User: The target is a fibronectin type III domain-containing protein from Listeria monocytogenes.

Target sequence: MLLLLNPNAPRKVTNVKSTNITPTGADISWNSVTGANSYVIRYGVDGQTNDRLHYSETASFTLDDAVFAGELAGLKVNVYIQAFEKIYTGADEIAKANAAMVDNADVWSNVCTIDFPSK

Starting binder: QELTVDELESLIFNIRVKMRFAFDPEIAALQIQQNHAEAMGYVALEGDPNLTPEQRRLIRIYKELLRLHRRAVRRAARQ

Predicted complex (target, then binder):
Amino acid sequence: MLLLLNPNAPRKVTNVKSTNITPTGADISWNSVTGANSYVIRYGVDGQTNDRLHYSETASFTLDDAVFAGELAGLKVNVYIQAFEKIYTGADEIAKANAAMVDNADVWSNVCTIDFPSK
Amino acid sequence: QELTVDELESLIFNIRVKMRFAFDPEIAALQIQQNHAEAMGYVALEGDPNLTPEQRRLIRIYKELLRLHRRAVRRAARQ
């Protein structure tokens, strides 16, 4: 049995890149997708299997120690973005991301890897 | 048409999220750290007559994605 990609999902996100990288954070941006009104950000430490989610209604996101709930300094973090047609509601950005994933998740972008500098 | 390792890992992640909501909906608002071990805990419930059709479907999909992923990884390693 093969899982088919969802033909109604917005197109795959491209050009995911990071800027303003410091020991405590980085800015991430990507090409906006025609038909997309929100994005889910998946991020996790390279080599770990516990990726986390966040949510944005624009083609950008800032990953910092507060969002990570820990110290980013010296870590290698992999970031993936997925575009969604709908805008989701929820108690916080994590709840919105979860709602999007349950509703209509499809394919993630290519990875953007951030090597956070040491302190 | 064969899915790549990256495409399969994307689908595997998506299914882990769906499984958590289908099996443990009360924790859906938590920051999700989903992983293979959690998903295999749900797979272990296969055969329980009380599973919903969606729960059964998700278990079958996850097992097939793992099979396809093993094949894709072996294929990539031969290059």
């Amino acid at each position: 049995m093969l899982l088919l990609l969802n033909p109604n999902a917005p197109r795959k996100v491209t050009n995911v890149k990071s800027t303003n990288i410091t020991p405590t954070g980085a800015d991430i941006s990507w090409n906006s997708v025609t038909g997309a009104n929100s994005y889910v950000i998946r991020y996790g430490v390279d080599g770990q299997t516990n990726d986390r989610l966040h949510y944005s209604e624009t083609a950008s996101f800032t990953l910092d120690d507060a969002v990570f709930a820990g110290e980013l300094a010296g870590l290698k973090v992999n970031v993936y973005i997925q575009a969604f047609e709908k805008i989701y509601t929820g108690a916080d950005e994590i709840a919105k991301a979860n709602a999007a994933m349950v509703d209509n998740a499809d394919v993630w972008s290519n990875v953007c890897t951030i090597d956070f500098p040491s302190k | 048409q064969e899915l790549t390792v990256d495409e399969l890992e994307s689908l595997i992640f998506n299914i882990r999220v769906k499984m958590r909501f289908a099996f443990d909906p009360e924790i859906a608002a938590l920051q999700i750290q989903q992983n293979h071990a959690e998903a295999m805990g749900y797979v272990a419930l296969e055969g329980d007559p009380n599973l919903t059709p969606e729960q059964r479907r998700l278990i079958r999909i996850y097992k097939e994605l793992l099979r396809l992923h093993r094949r894709a990884v072996r294929r990539a390693a031969r290059q």

Reply: All structures here are predicted, and each outcome reflects a computed score for the interface rather than a measurement.

User: What do Q31→G and Q33→V do in the binder's loop?

Reply: This candidate is far superior by the score and becomes the template for further substitutions. Q31 lay against target R52 and I94, and Q33 against N50. Now G31 and V33 form backbone-to-backbone hydrogen bonds with target L53 and D51, respectively, while V33 also bonds to N50 and rests against L53. This strand-like pairing may explain the gain, though neither substitution is tested alone.

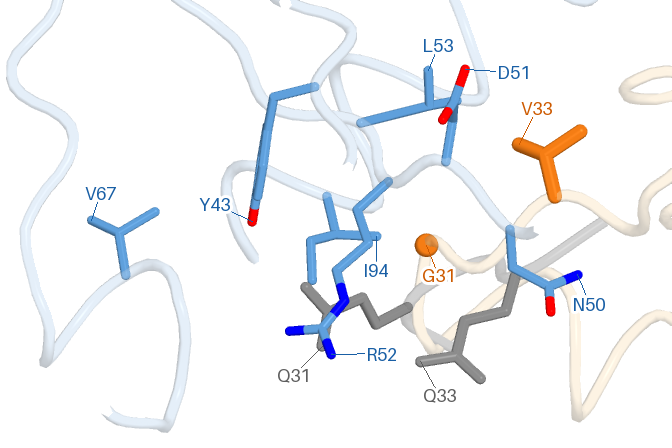
Q31→G and Q33→V, with old side chains gray, new ones orange and target residues, including N50, D51 and L53, blue. Each close-up shows one of several predicted models, with close polar atoms joined by dashes; a bond that most other predictions lack is treated as absent in the text.

User: What about N14→Y in helix 1?

Reply: A much weaker binder is expected. N14 hydrogen-bonds to target W108 and the backbone of D106. Tyrosine keeps the contacts with target M101 and A105 and reaches N104, but makes neither bond, suggesting that the small amide suits this site.

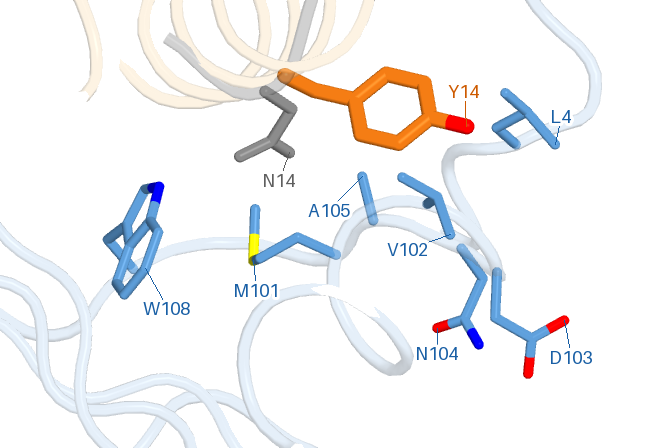
N14→Y beside target M101, N104, A105 and W108.

User: And N14→F?

Reply: It is far inferior to the template by the score. Phenylalanine meets target L4, M101, V102, N104 and A105, but its ring cannot supply asparagine's hydrogen bonds. Added nonpolar contact apparently does not compensate.

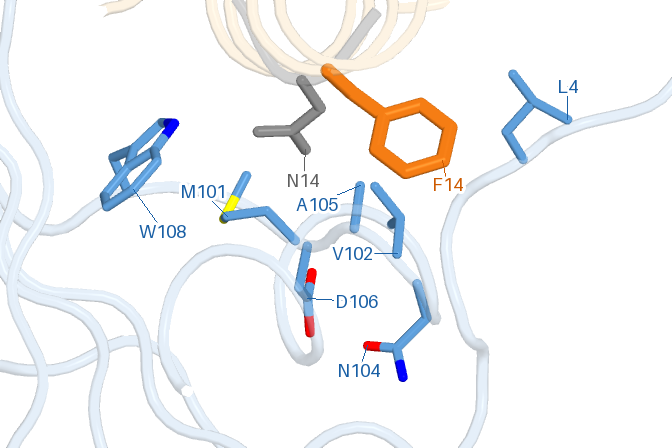
N14→F among target L4, M101, D106 and W108.

User: How do S10→Y and R57→Y fare?

Reply: The pair is expected to bind much more weakly. S10, in helix 1, touched target V107 and hydrogen-bonded to the W108 backbone, while R57, in helix 4, had no consistent partner. The candidate cannot be placed reliably on the target, so crowding by tyrosine at position 10 is only a guess.

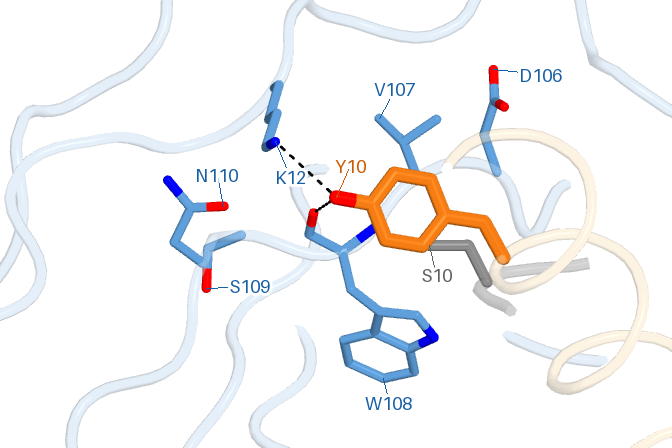
S10→Y near target V107 and W108.

User: What happens with R57→V and L65→W in helix 4?

Reply: The score is essentially unchanged, and the template stays. L65 grazed target L2, whereas tryptophan lies against target L3 and L4; V57 just reaches M1. Elsewhere, the binder's loop loses hydrogen bonds to target T49 and N50, possibly offsetting the added contact.

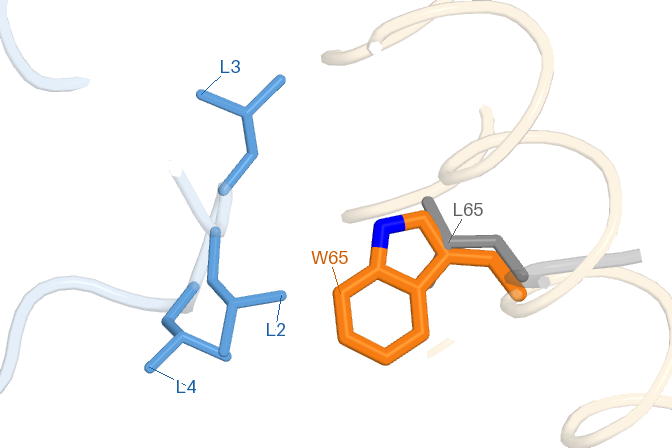
L65→W beside target L2, L3 and L4.

User: And F21→V in helix 1?

Reply: This candidate is expected to be a stronger binder and becomes the template. Valine touches target N98 and V102 just as phenylalanine did, so the smaller group may fit this helical surface more comfortably. Binder V33 also gains contact with target D51, and binder R16 no longer sits near target R42, perhaps easing repulsion between positive charges.

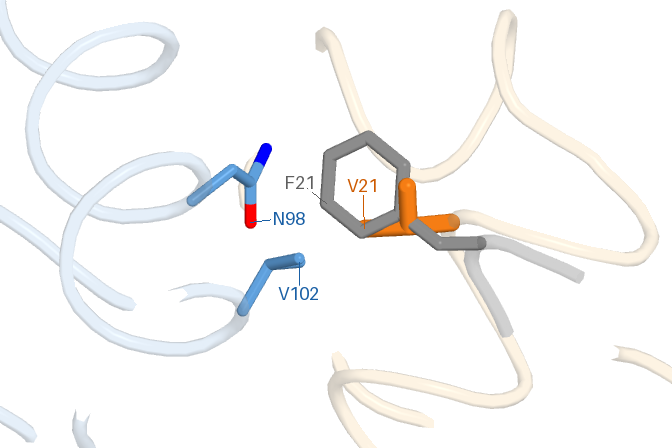
F21→V with target N98 and V102.

User: What comes of F13→K with V33→S?

Reply: By the score, the result is far inferior. F13, in helix 1, lay against target R42, D51, L53 and W108, and loop residue V33 also covered L53. No dependable bound arrangement emerges for the candidate. Making both side chains polar plausibly disrupts a shared hydrophobic patch, and lysine could repel target R42.

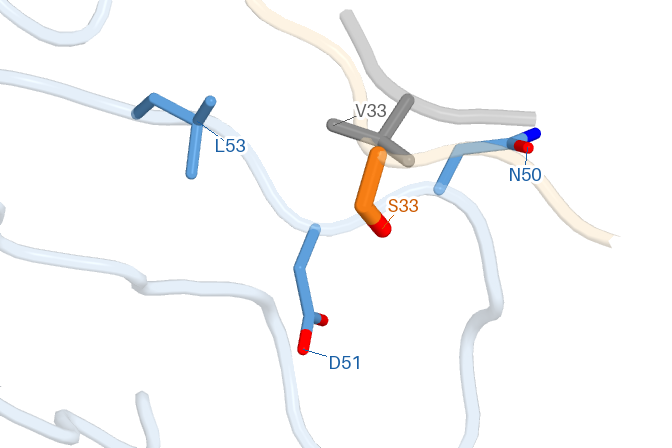
V33→S near target N50, D51 and L53.

User: What about N35→S in the loop and E38→Q in helix 3?

Reply: They score about level with the template, which is kept. Serine still touches target T49 but loses asparagine's hydrogen bond to it. Glutamine preserves glutamate's bond to target N50, so a negative charge seems unnecessary there.

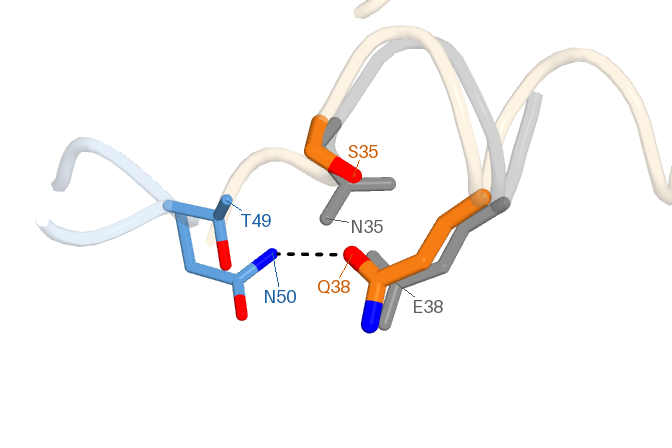
N35→S and E38→Q beside target T49 and N50.

User: And L3→T with E7→I, near the binder's N-terminus?

Reply: Predicted binding hardly changes, so neither is adopted. Both original residues leaned on target L5; T3 has no stable contact and I7 only brushes it. Binder E2 meanwhile meets target K12 and V107, which may compensate.

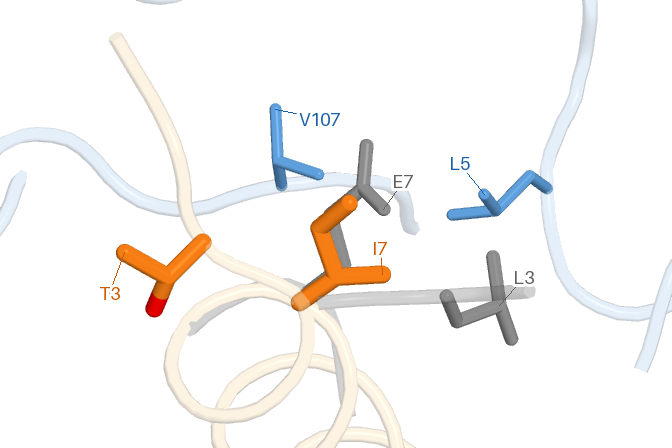
L3→T and E7→I with target L5 and V107.

User: What does binder L3→M do alone?

Reply: It makes no appreciable difference to the score, and the template stands. Methionine only skims target L5, where leucine sat more firmly, suggesting that this contact contributes little.

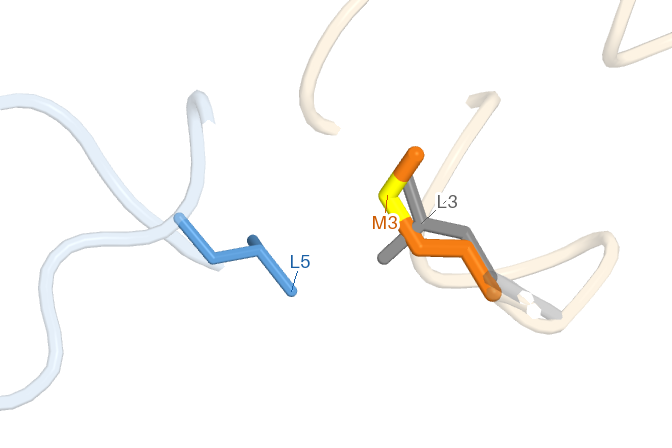
Binder L3→M next to target L5.

User: How about V21→R and E38→Q?

Reply: This candidate is expected to be a weaker binder. Arginine scarcely engages target N98 and V102, where valine fitted closely, and Q38 here lacks the hydrogen bond to target N50. Since E38→Q was tolerated in another pairing, the long, charged arginine is the likelier cause, though it is not isolated.

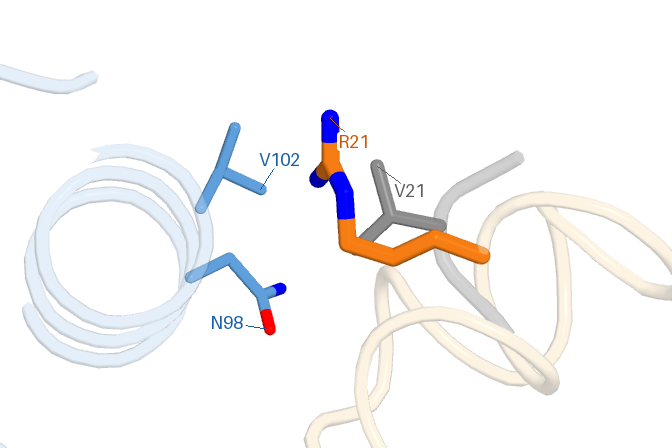
V21→R beside target N98 and V102.

User: What follows from I15→T in helix 1 and Q34→P in the loop?

Reply: The pair is superior by the score and is carried forward as the template. Position 15 has no lasting target contact before or after, and P34 only grazes target N50, much as glutamine did. However, binder I32 and N35 now meet N50, and binder I61 meets target L3. Proline may stiffen the loop in a useful shape, but the direct contacts do not explain the gain.

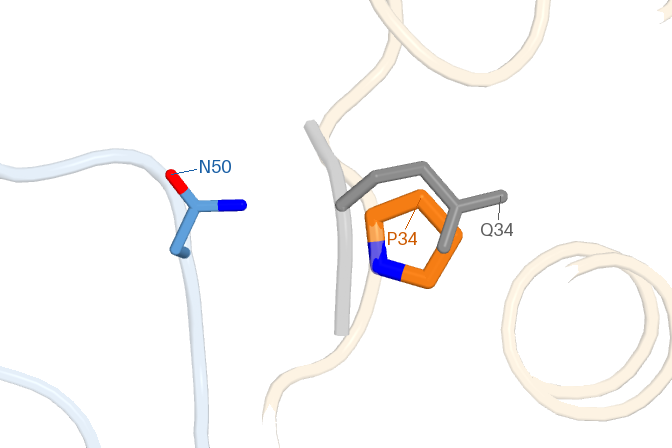
Q34→P near target N50.

User: And M40→E in helix 3 with I61→Q in helix 4?

Reply: Expected binding is about the same, leaving the template in place. Neither residue at position 40 engages the target. Glutamine loosens the contact I61 had with target M1 and L3, so that nonpolar patch appears secondary.

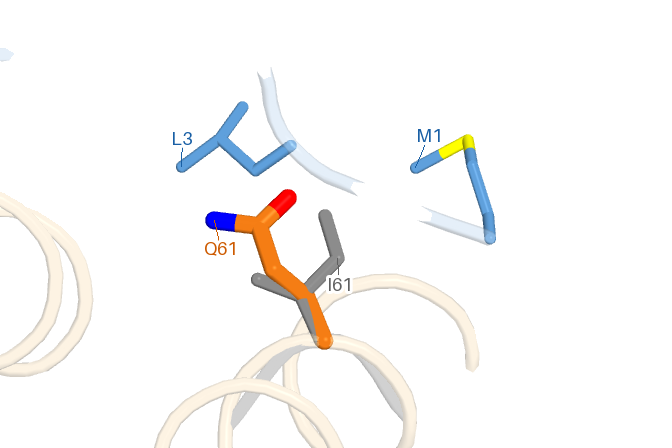
I61→Q with target M1 and L3.

User: What about F13→L and E64→Y?

Reply: The score stays roughly where it was, and neither is retained. Leucine keeps phenylalanine's contacts with target R42 and W108 but gives up D51 and L53. In helix 4, Y64 trades contact with target L3 for a light touch on L4. A smaller hydrophobic residue seems adequate at position 13, at least in this pairing.

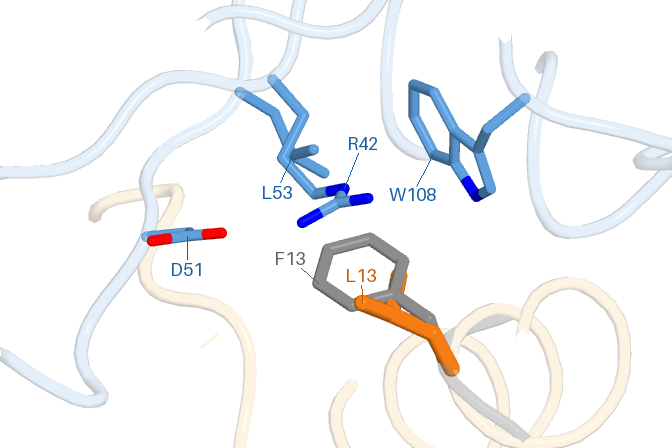
F13→L among target R42, D51, L53 and W108.

User: How does N14→T do with L30→D?

Reply: It is inferior by the score. Threonine stays against target M101 and A105 but lacks the hydrogen bonds to D106 and W108, and binder S10 loses its bond to W108 too. In helix 2, L30 skirted target R52 and I94, while aspartate skirts only I94. The lost bonds are the likelier explanation, although aspartate may contribute.

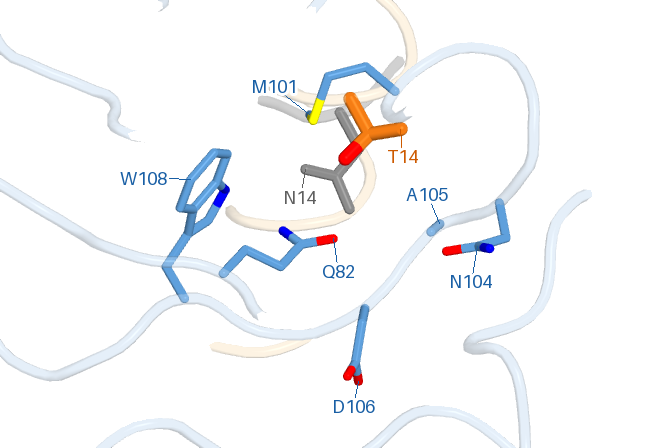
N14→T near target M101, A105, D106 and W108.

User: And N35→S by itself?

Reply: This scores on a par with the template, which remains. Serine keeps contact with target T49, without asparagine's hydrogen bond to it or contact with N50. Binder V33 and E38 also lose their bonds to N50, suggesting that these polar links are dispensable.

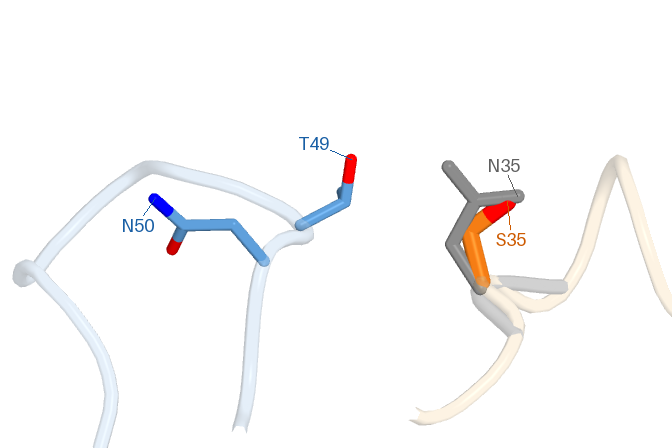
N35→S beside target T49 and N50.

User: What do K18→E in helix 1 and R60→P in helix 4 do?

Reply: Little change in binding is predicted, so the template is unaltered. Glutamate touches target V102 as lysine did, implying that charge matters little there. Proline has only slight contact with target M1, where arginine rested, and its tendency to disturb helices brings no evident penalty.

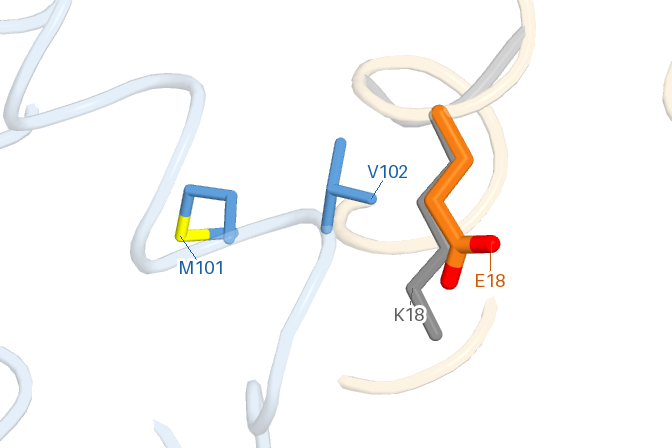
K18→E with target M101 and V102.

User: What about V17→L in helix 1 and A28→L in helix 2?

Reply: A weaker binder is expected. L17 still meets target L53 and M101, and L28 keeps the backbone hydrogen bond to target N98. Yet binder K18 and V21 lose contact with target V102 and N98, respectively, and binder V33 loses its bond to N50. Extra bulk at either position may push neighbouring residues off the target.

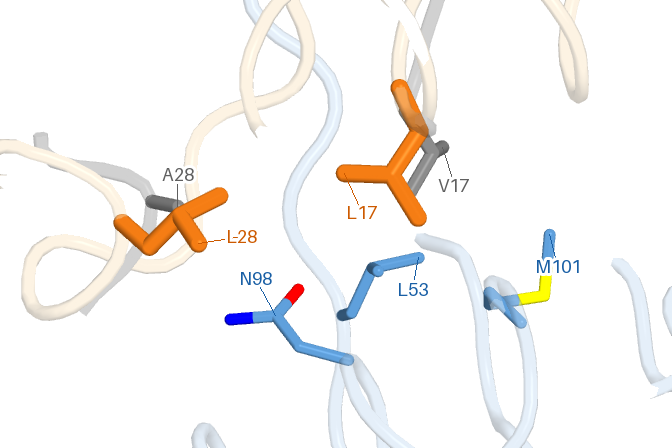
V17→L and A28→L among target L53, N98 and M101.

User: And N14→L with R60→E?

Reply: The score marks this candidate as far inferior. Leucine touches target L3, M101 and A105 but forfeits the bonds to D106 and W108, while E60 loses arginine's contact with target M1. Leucine is close to asparagine in size, so the missing amide is again the probable cause, though R60→E could share responsibility.

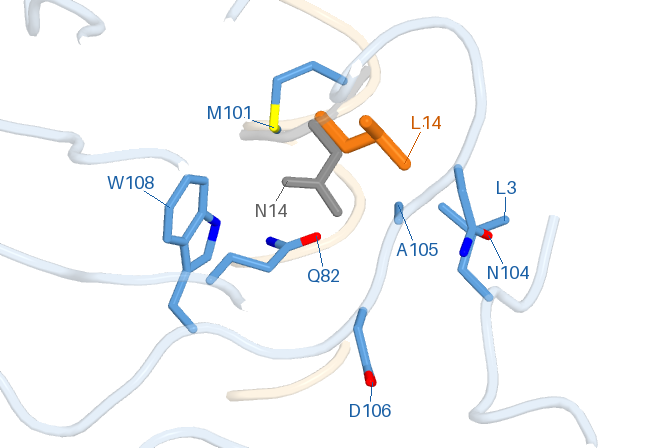
N14→L beside target L3, M101, D106 and W108.

User: Which design ranks highest overall?

Reply: It is the template carrying I15→T, F21→V, Q31→G, Q33→V and Q34→P. It is far superior to the starting binder by the score, and its interface is confidently predicted.

Its sequence: QELTVDELESLIFNTRVKMRVAFDPEIAALGIVPNHAEAMGYVALEGDPNLTPEQRRLIRIYKELLRLHRRAVRRAARQ

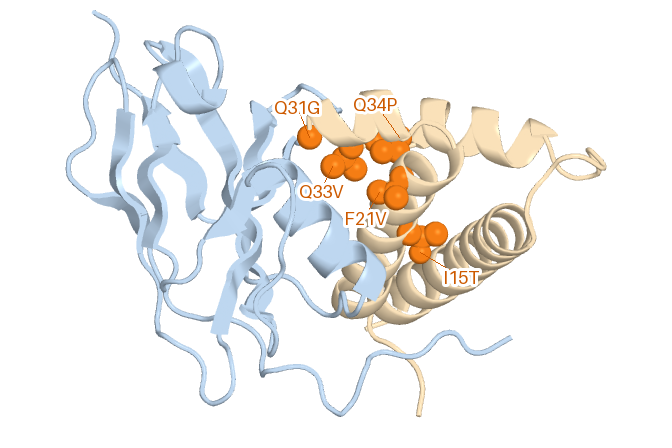
The whole final complex, with the target pale blue, the binder pale orange and side chains that differ from the start as orange spheres.

User: What does this target want from a binder?

Reply: The predictions favor a helix laid across target M101, V102 and W108, beside a loop whose backbone pairs with target D51 and L53. On the binder's helix, the clearest preference is asparagine at 14, bonding to target D106 and W108. Around it, they favor a hydrophobic residue at 13 and compact valine at 21, with less direct support for serine at 10, valine at 17 and, in helix 2, alanine at 28. In the binder's loop, G31, V33 and P34 are favored, though each arrives in a paired substitution.

Contacts with the target's N-terminus, T49 and N50 look more forgiving. The predictions argue against aromatic residues at binder position 14 and, on evidence from pairs only, against leucine or threonine there, added bulk at 10, 17 or 28, arginine at 21, and polar side chains at both 13 and 33.